Mutating a minibinder against a Chloroflexota nucleotidyl transferase domain

The surface this binder covers is mostly one helix and the loops around it. Acidic and basic side chains mark one end of the helix, while exposed aromatic and aliphatic ones cluster toward the other. The target is a polymerase nucleotidyl transferase domain-containing protein from Chloroflexota, and the binder is a helical protein of 65 residues.

Target sequence: MTRAELSPAEAAALQAYVHALHARYGARLHDVVLFGSRARGEVHPNSDVDVLVILERPSAQELSEVRGLAFDIWLAYGVLLSIRAMSLAGWQALAAQQSLFYRHVLRDGISLLLLQPSHEGGSPQISP

Starting binder: SREALRELREAFRKFRRTGDKEYAKFALRANFKGHIKQVKRFLDYYEDQEKVRKFKKIFEEVFGL

The predicted pose of the binder on its target:
């Protein structure tokens, strides 16, 4: 996790997004993972800030709310987050299939829950 | 383009703050004629958000969509 390159604005936006997700979903928020070029430290001016959100048993409305919170972050911070939202069951299915996406996230992903200013540290949750 | 999205953000923020539909129409006509497909794609992505739908309707009215 040592190679992520985020501007101060991007870091602030991600912190606010994770806080909003945690406030809304609590313990059902399984993980929030930065992936893609930002997580690898390969930054170009047009690179997306790619974020995976994993919820336990989300409704369709809750997956929509995950996107809506990212829209609010864009309005507040001017930072556009590219959101991939899925259920924990969906994530586990990708792991079972050893999908290319799963492998890329496992290799490069940085859990943003572990980076929260929390008094209770936790193990990375993206490993099976 | 990032520039179009920055202008859209400013227009959206002012509309959300004021509720001024005539300002929103003016801003959309002035700034986005060359970016209609990009802006449409962005607004469609968030069309399930109630807070976006009113602005999206104004956009569609302005550009005949």
């Amino acid at each position: 996790m040592t190679r992520a390159e985020l501007s101060p604005a991007e870091a602030a936006a991600l912190q606010a997004y994770v806080h909003a997700l945690h406030a809304r979903y609590g313990a059902r928020l399984h993980d929030v993972v930065l992936f893609g070029s930002r997580a690898r430290g390969e930054v170009h001016p047009n690179s997306d800030v790619d974020v995976l959100v994993i919820l336990e048993r989300p409704s369709a409305q809750e997956l929509s709310e995950v996107r809506g919170l990212a829209f609010d972050i864009w309005l507040a911070y001017g930072v556009l987050l590219s959101i991939r939202a899925m259920s924990l069951a969906g994530w586990q299915a990708l792991a079972a299939q050893q999908s290319l996406f799963y492998r890329h996230v496992l290799r490069d992903g940085i859990s943003l829950l572990l980076l929260q200013p929390s008094h209770e540290g936790g193990s990375p949750q993206i490993s099976p | 383009s990032r520039e179009a999205l920055r202008e859209l953000r400013e227009a959206f923020r002012k509309f959300r703050r004021t509720g001024d539909k005539e300002y929103a129409k003016f801003a959309l006509r002035a700034n986005f004629k060359g970016h209609i497909k990009q802006v449409k794609r962005f607004l469609d992505y968030y069309e399930d958000q109630e807070k976006v739908r009113k602005f999206k309707k104004i956009f569609e009215e302005v550009f005949g969509l």

All structures and binding outcomes here come from computation, not experiment.

The target's hydrophobic patch consists of Phe71, Trp74, Leu75 and Leu80, with Ser64, Glu65, Arg67, Gly68 and Asp72 forming a more polar stretch alongside. The binder meets this surface with its first, third and fourth helices and the loop joining the last two. Mutations are always in the binder, and each mutant is built on and compared with the reference, the best design so far.

1. With K51L, predicted association is strongly favored over the reference. Lys51, in the fourth helix, lies against the target's Phe71, hydrogen-bonds to the Gly68 backbone and forms a salt bridge with Asp72. Leucine only grazes Phe71 and Leu75. The binder's Phe12 gains contact with Trp74, but its Arg16 and Asp48 lose their salt bridges. The contacts hardly explain the gain, though a nonpolar side chain may be easier to bury beside this patch. K51L is carried forward.

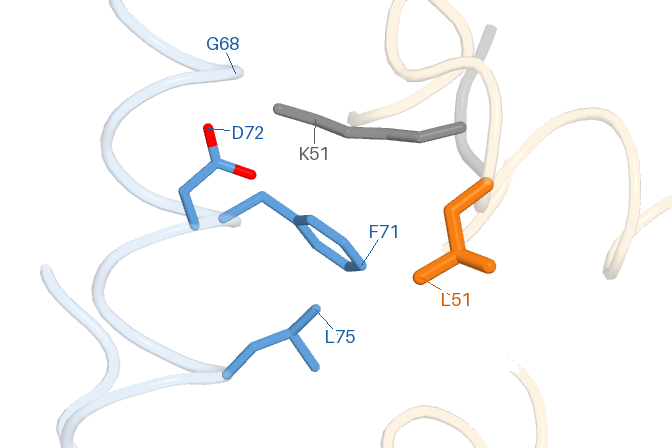
K51L near the target's Gly68, Phe71, Asp72 and Leu75, with the old side chain in gray, the new one in orange and target residues in blue. Each close-up shows one of several predicted models, with close polar atoms joined by dashes; the discussion ignores those that don't recur across predictions.

2. F42W is predicted to bind far more loosely than the reference. In the third helix, either ring touches the target's Phe71, Trp74 and Leu80. With the partners unchanged, the likeliest inference is that the larger indole fits less well among them. Phe42 stays.

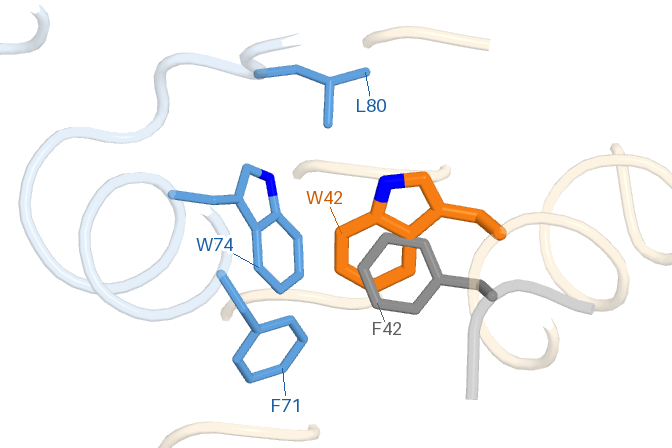
F42W with the target's Phe71, Trp74 and Leu80.

3. L8W seems to hurt predicted binding badly. Leu8, in the first helix, rests on the target's Trp74, whereas the mutant cannot be placed reliably on the target at all. Tryptophan may simply be too bulky here.

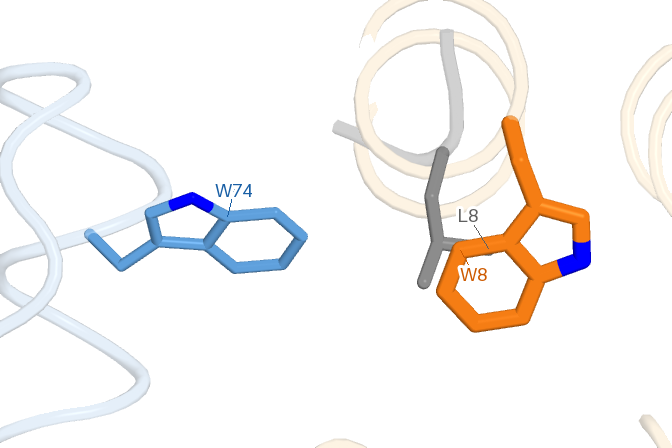
L8W overlaid on the earlier design's pose, beside the target's Trp74.

4. With L5F+F12V+Q49E, modelled binding deteriorates sharply. In the first helix, Leu5 touches the target's Trp74 and Leu80, but phenylalanine only brushes Trp74. Val12 keeps Leu75 and loses Phe71 and Trp74. In the loop, Gln49 lies on Gly68 and Phe71, while glutamate brings a negative charge near Asp72. Thinner packing and charge repulsion could both contribute.

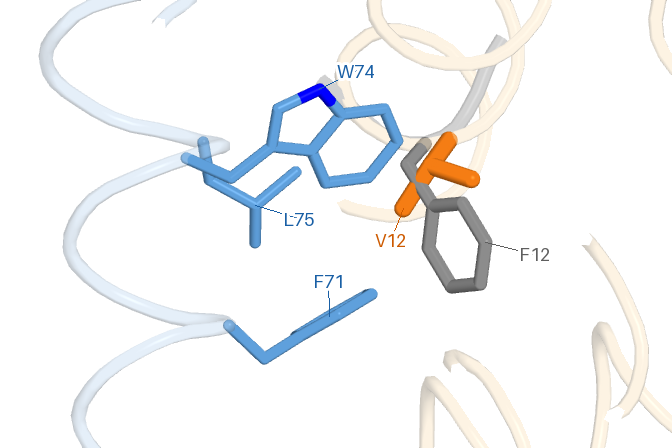
F12V with the target's Phe71, Trp74 and Leu75.

5. R9W+Y45Q+Y46H is expected to bind much more weakly, and it has no dependable docked structure. In the reference, Arg9 of the first helix hydrogen-bonds to the backbone of the target's Trp74 and Leu75. In the third helix, both tyrosines lean on Arg67, with Tyr45 also bonding to the Ile83 backbone and Tyr46 touching Phe71. Any of these three replacements could be responsible.

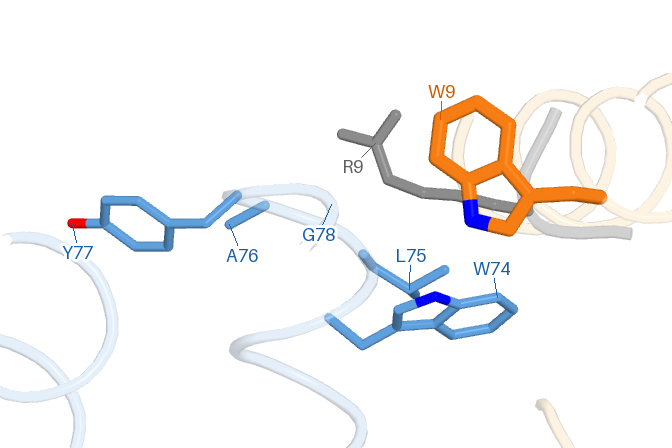
R9W superimposed on the earlier pose, with target residues Trp74 through Gly78.

6. For L5K+R9Y+Y46V, computed association is heavily disfavored. Again the binder's placement is uncertain. Lysine puts a charge where Leu5 meets the target's Trp74 and Leu80, tyrosine lacks the multiple hydrogen-bond donors of Arg9, and valine is much shorter than Tyr46. Their effects cannot be separated.

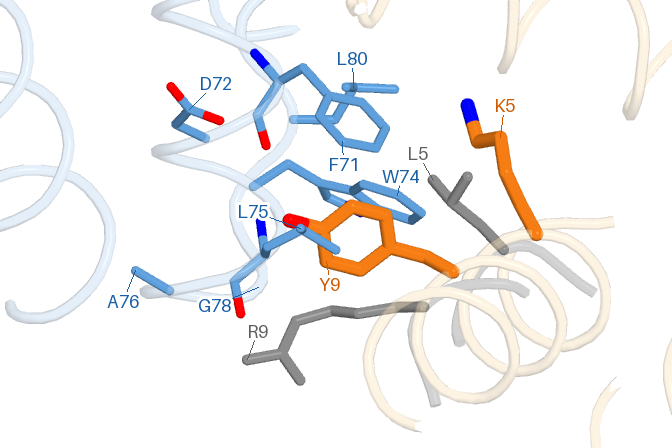
R9Y and L5K on the earlier pose, near the target's Phe71, Trp74, Leu75 and Leu80.

7. R13L+Q38L+Q49R is predicted to be tighter than the reference. Position 13, in the first helix, trades a hydrogen bond to the target's Leu75 backbone for nonpolar contact with that residue. Position 38, in the third helix, has no lasting contact either way. Arg49 keeps glutamine's contacts with Gly68 and Phe71, reaches Leu69, bonds to the Gly68 backbone and forms a salt bridge with Asp72. That charge pairing is a plausible source of the gain, though it is not tested alone. All three mutations join the reference.

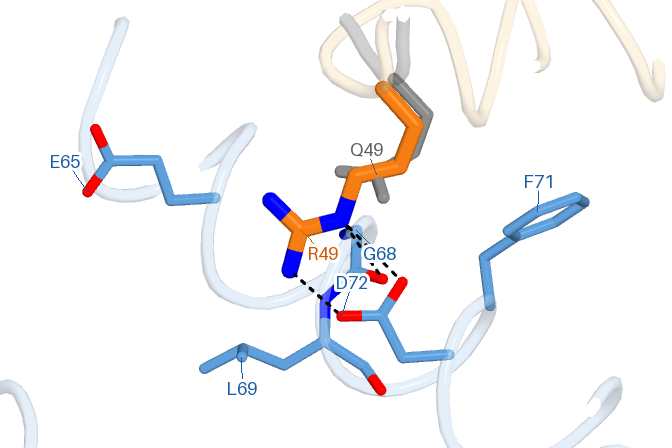
Q49R among the target's Glu65, Gly68, Leu69, Phe71 and Asp72.

8. K54R seems not to matter for predicted binding. Neither side chain at this fourth-helix position engages the target consistently, and the charge is unchanged. Lys54 stays.

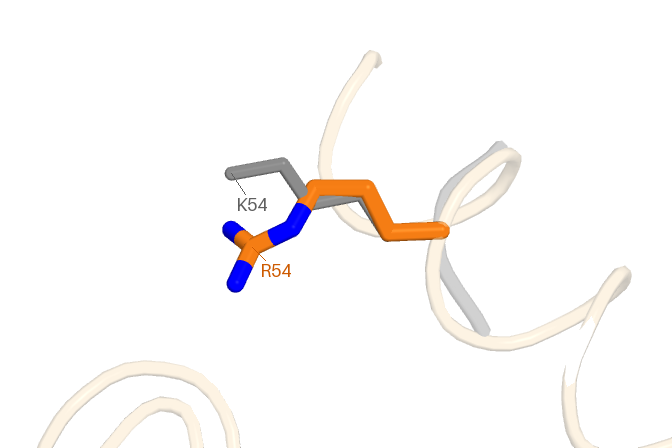
K54R, with no target residue close enough to draw.

9. With L13Y+R16L+Y46L, computed binding falls steeply, and no trustworthy complex emerges. In the reference, Leu13 sits on the target's Leu75, Arg16 just skims it, and Tyr46 spans Arg67 and Phe71. Every mutant so far that replaces Tyr46 has lost its placement, which suggests the ring matters, but each carries other changes.

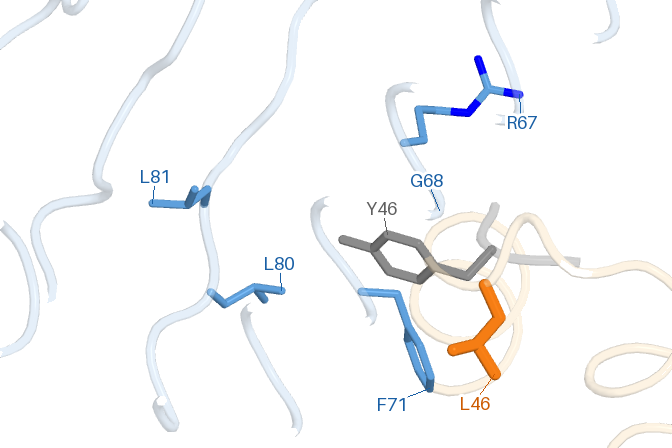
Y46L laid over the earlier pose, near the target's Arg67, Phe71 and Leu80.

10. Y45F is expected to bind about as strongly as the reference. Removing the hydroxyl costs the hydrogen bond to the target's Ile83 backbone, but the ring still rests on Arg67, and the binder's backbone now bonds to that residue. The hydroxyl looks dispensable. The reference keeps Tyr45.

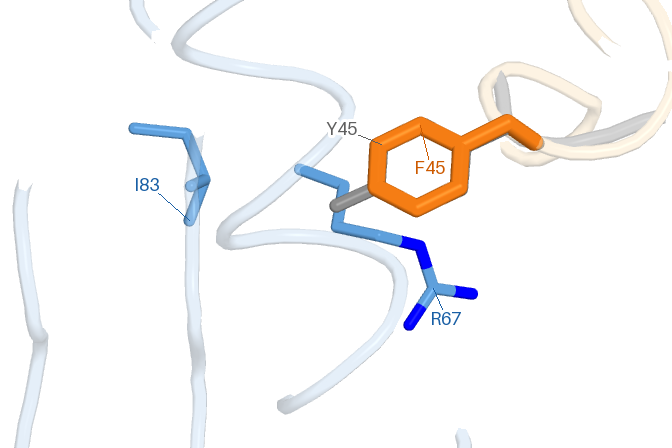
Y45F with the target's Arg67 and Ile83.

11. For E47S+D48V+V52A, predicted association is on par with the reference. Loop position 47 stays out of the interface, and Val48 keeps aspartate's contact with the target's Ser64 but not with Glu65. In the fourth helix, Ala52 still reaches Phe71. The binder's Arg49 adds a salt bridge to Glu65 and its Tyr46 reaches Leu80, with no net benefit. The set is not kept.

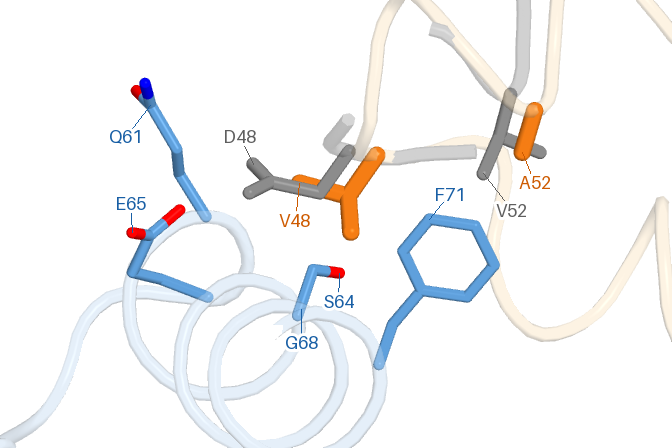
D48V and V52A near the target's Ser64, Glu65, Gly68 and Phe71.

12. L13R is probably indistinguishable from the reference in modelled binding. The restored arginine touches the target's Leu75 and bonds to its backbone, so either side chain appears to serve. This suggests that the gain in mutant 7 owes little to R13L. Leu13 stays.

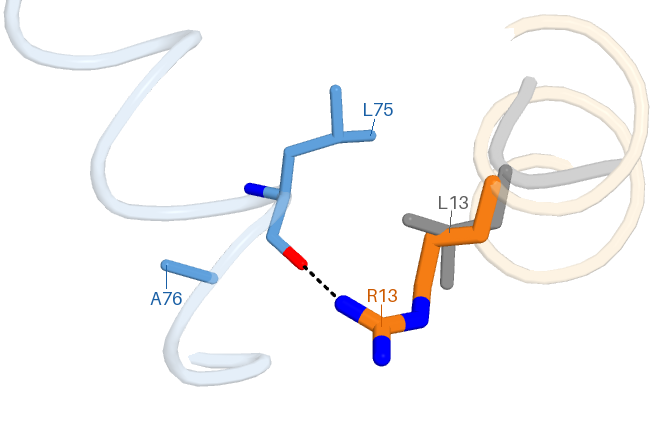
L13R beside the target's Leu75 and Ala76.

13. R2H+F12L+Y45I makes little difference to predicted binding. At the start of the first helix, His2 touches the target's Asn46 without arginine's hydrogen bond. Leu12 keeps Phe71 and Trp74 but loses Leu75, and Ile45 gives up tyrosine's contacts with Arg67 and Ile83. A new salt bridge from the binder's Arg49 to Glu65 may compensate, or the lost contacts may be worth little. The reference is unchanged.

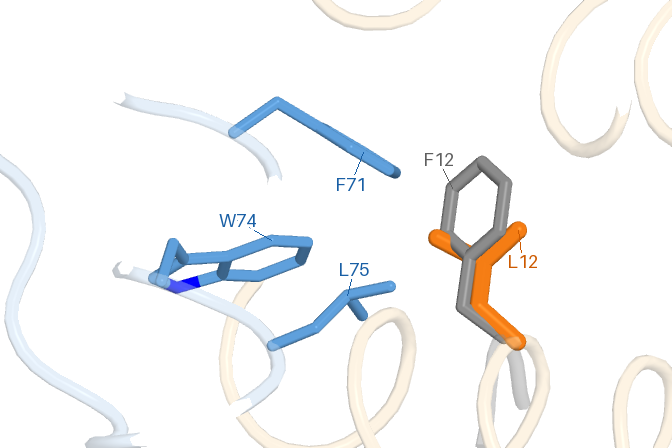
F12L with the target's Phe71, Trp74 and Leu75.

14. With F12I, computed binding holds steady. Isoleucine touches the target's Phe71 and Leu75 but not Trp74. Position 12 apparently does not need an aromatic ring, though the mutation is not adopted here.

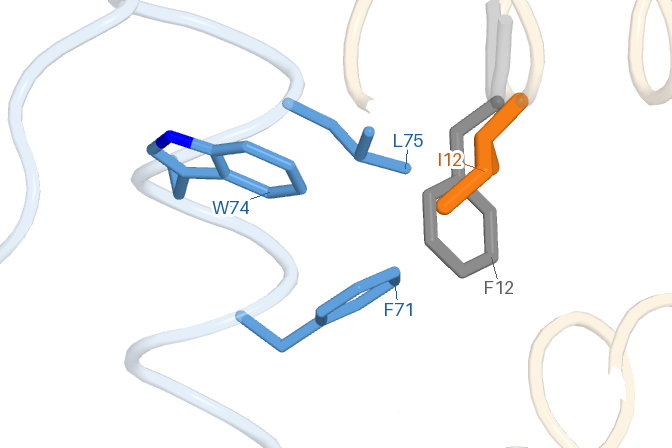
F12I beside the target's Phe71, Trp74 and Leu75.

15. R16I+Y45D+V52L is predicted to bind far more weakly. Ile16 loses a faint contact with the target's Leu75, Asp45 engages neither Arg67 nor Ile83, and Leu52 still touches Phe71. The binder's Phe12, Tyr46 and Asp48 each lose a partner too. Since mutant 13 tolerates losing Tyr45's contacts, that loss alone is an unlikely cause. The new negative charge or crowding by Leu52 may be involved.

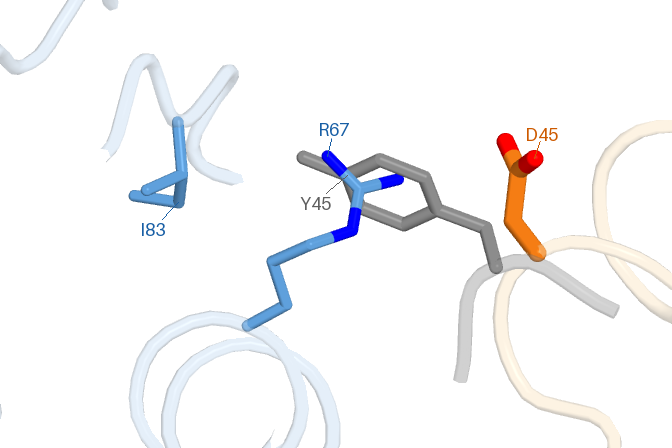
Y45D with the target's Arg67 and Ile83.

16. With F12I+D48V+V52A, predicted association is favored over the reference. Ile12 touches the target's Trp74 and Leu75 but gives up Phe71, Val48 keeps Ser64, and Ala52 remains on Phe71. These mutations were neutral in mutants 11 and 14, and no new contact explains the gain. Smaller side chains on both sides of Phe71 may let the binder settle better, while Val48 removes a negative charge near Glu65. All three are carried forward.

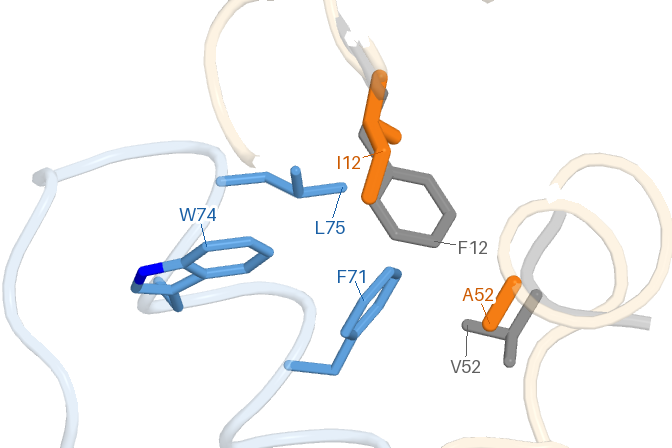
F12I and V52A around the target's Phe71, Trp74 and Leu75.

17. R2D+L8M+R9Y is modelled as much looser, with no convincing placement on the target. The reference's Arg2 bonds to the backbone of the target's Pro45, Leu8 rests on Trp74, and Arg9 bonds to backbone at the end of the target helix. Carbonyls exposed at a helix end suit arginine, so losing Arg9 is a reasonable suspect, though not an isolated one.

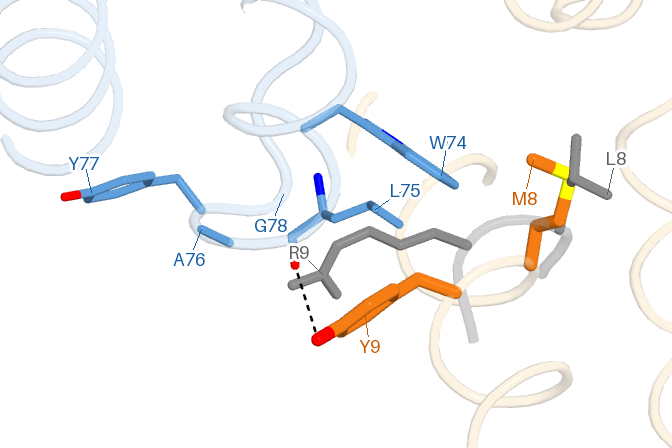
R9Y and L8M with target residues Trp74 through Gly78.

18. R16K+F26A+A52V seems to hurt predicted binding severely, and its docking is also uncertain. Arg16 only skims the target's Leu75, and valine, which replaces Ala52 against Phe71, was tolerated in earlier references. Phe26, in the second helix, makes no lasting target contact. The interface offers little explanation, but removing that ring could unsettle the binder's own fold.

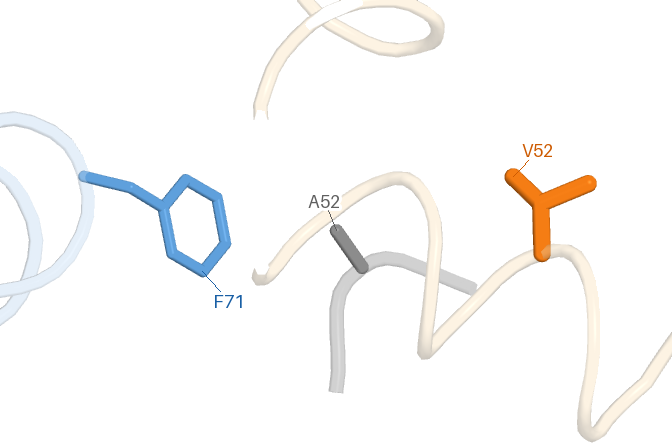
A52V placed on the earlier pose, beside the target's Phe71.

The best design overall is mutant 16, which differs from the start by F12I+R13L+Q38L+D48V+Q49R+K51L+V52A. It is predicted to bind far better than the starting binder, with a confidently modelled interface.

Final binder: SREALRELREAILKFRRTGDKEYAKFALRANFKGHIKLVKRFLDYYEVRELARKFKKIFEEVFGL

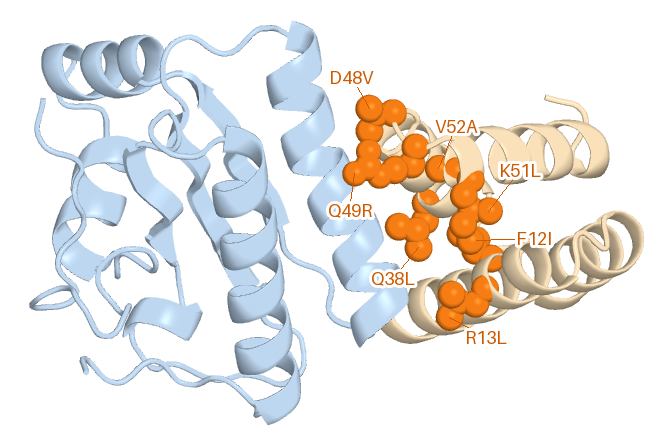
The final complex, with the target in pale blue, the binder in pale orange and side chains that differ from the start as orange spheres.

The predictions favor nonpolar side chains of the right size over the target's Phe71, Trp74, Leu75 and Leu80. On the binder, that means Leu8 and Phe42, with Ile12 and Ala52 working in combination with Val48. Leucine is strongly preferred to lysine at 51, despite making little direct contact.

Around that patch, they favor Arg49 facing the target's Glu65 and Asp72, Arg9 at the end of the target helix, and Tyr46 across Arg67 and Phe71, although the evidence for each comes from combined mutations. Binder positions 13, 45 and 54 allow some variation. The clearest thing to avoid is tryptophan at 8 or 42. More tentatively, avoid acidic residues at 45 and 49, aromatics at 9, and stripping the ring from Phe26 or Tyr46.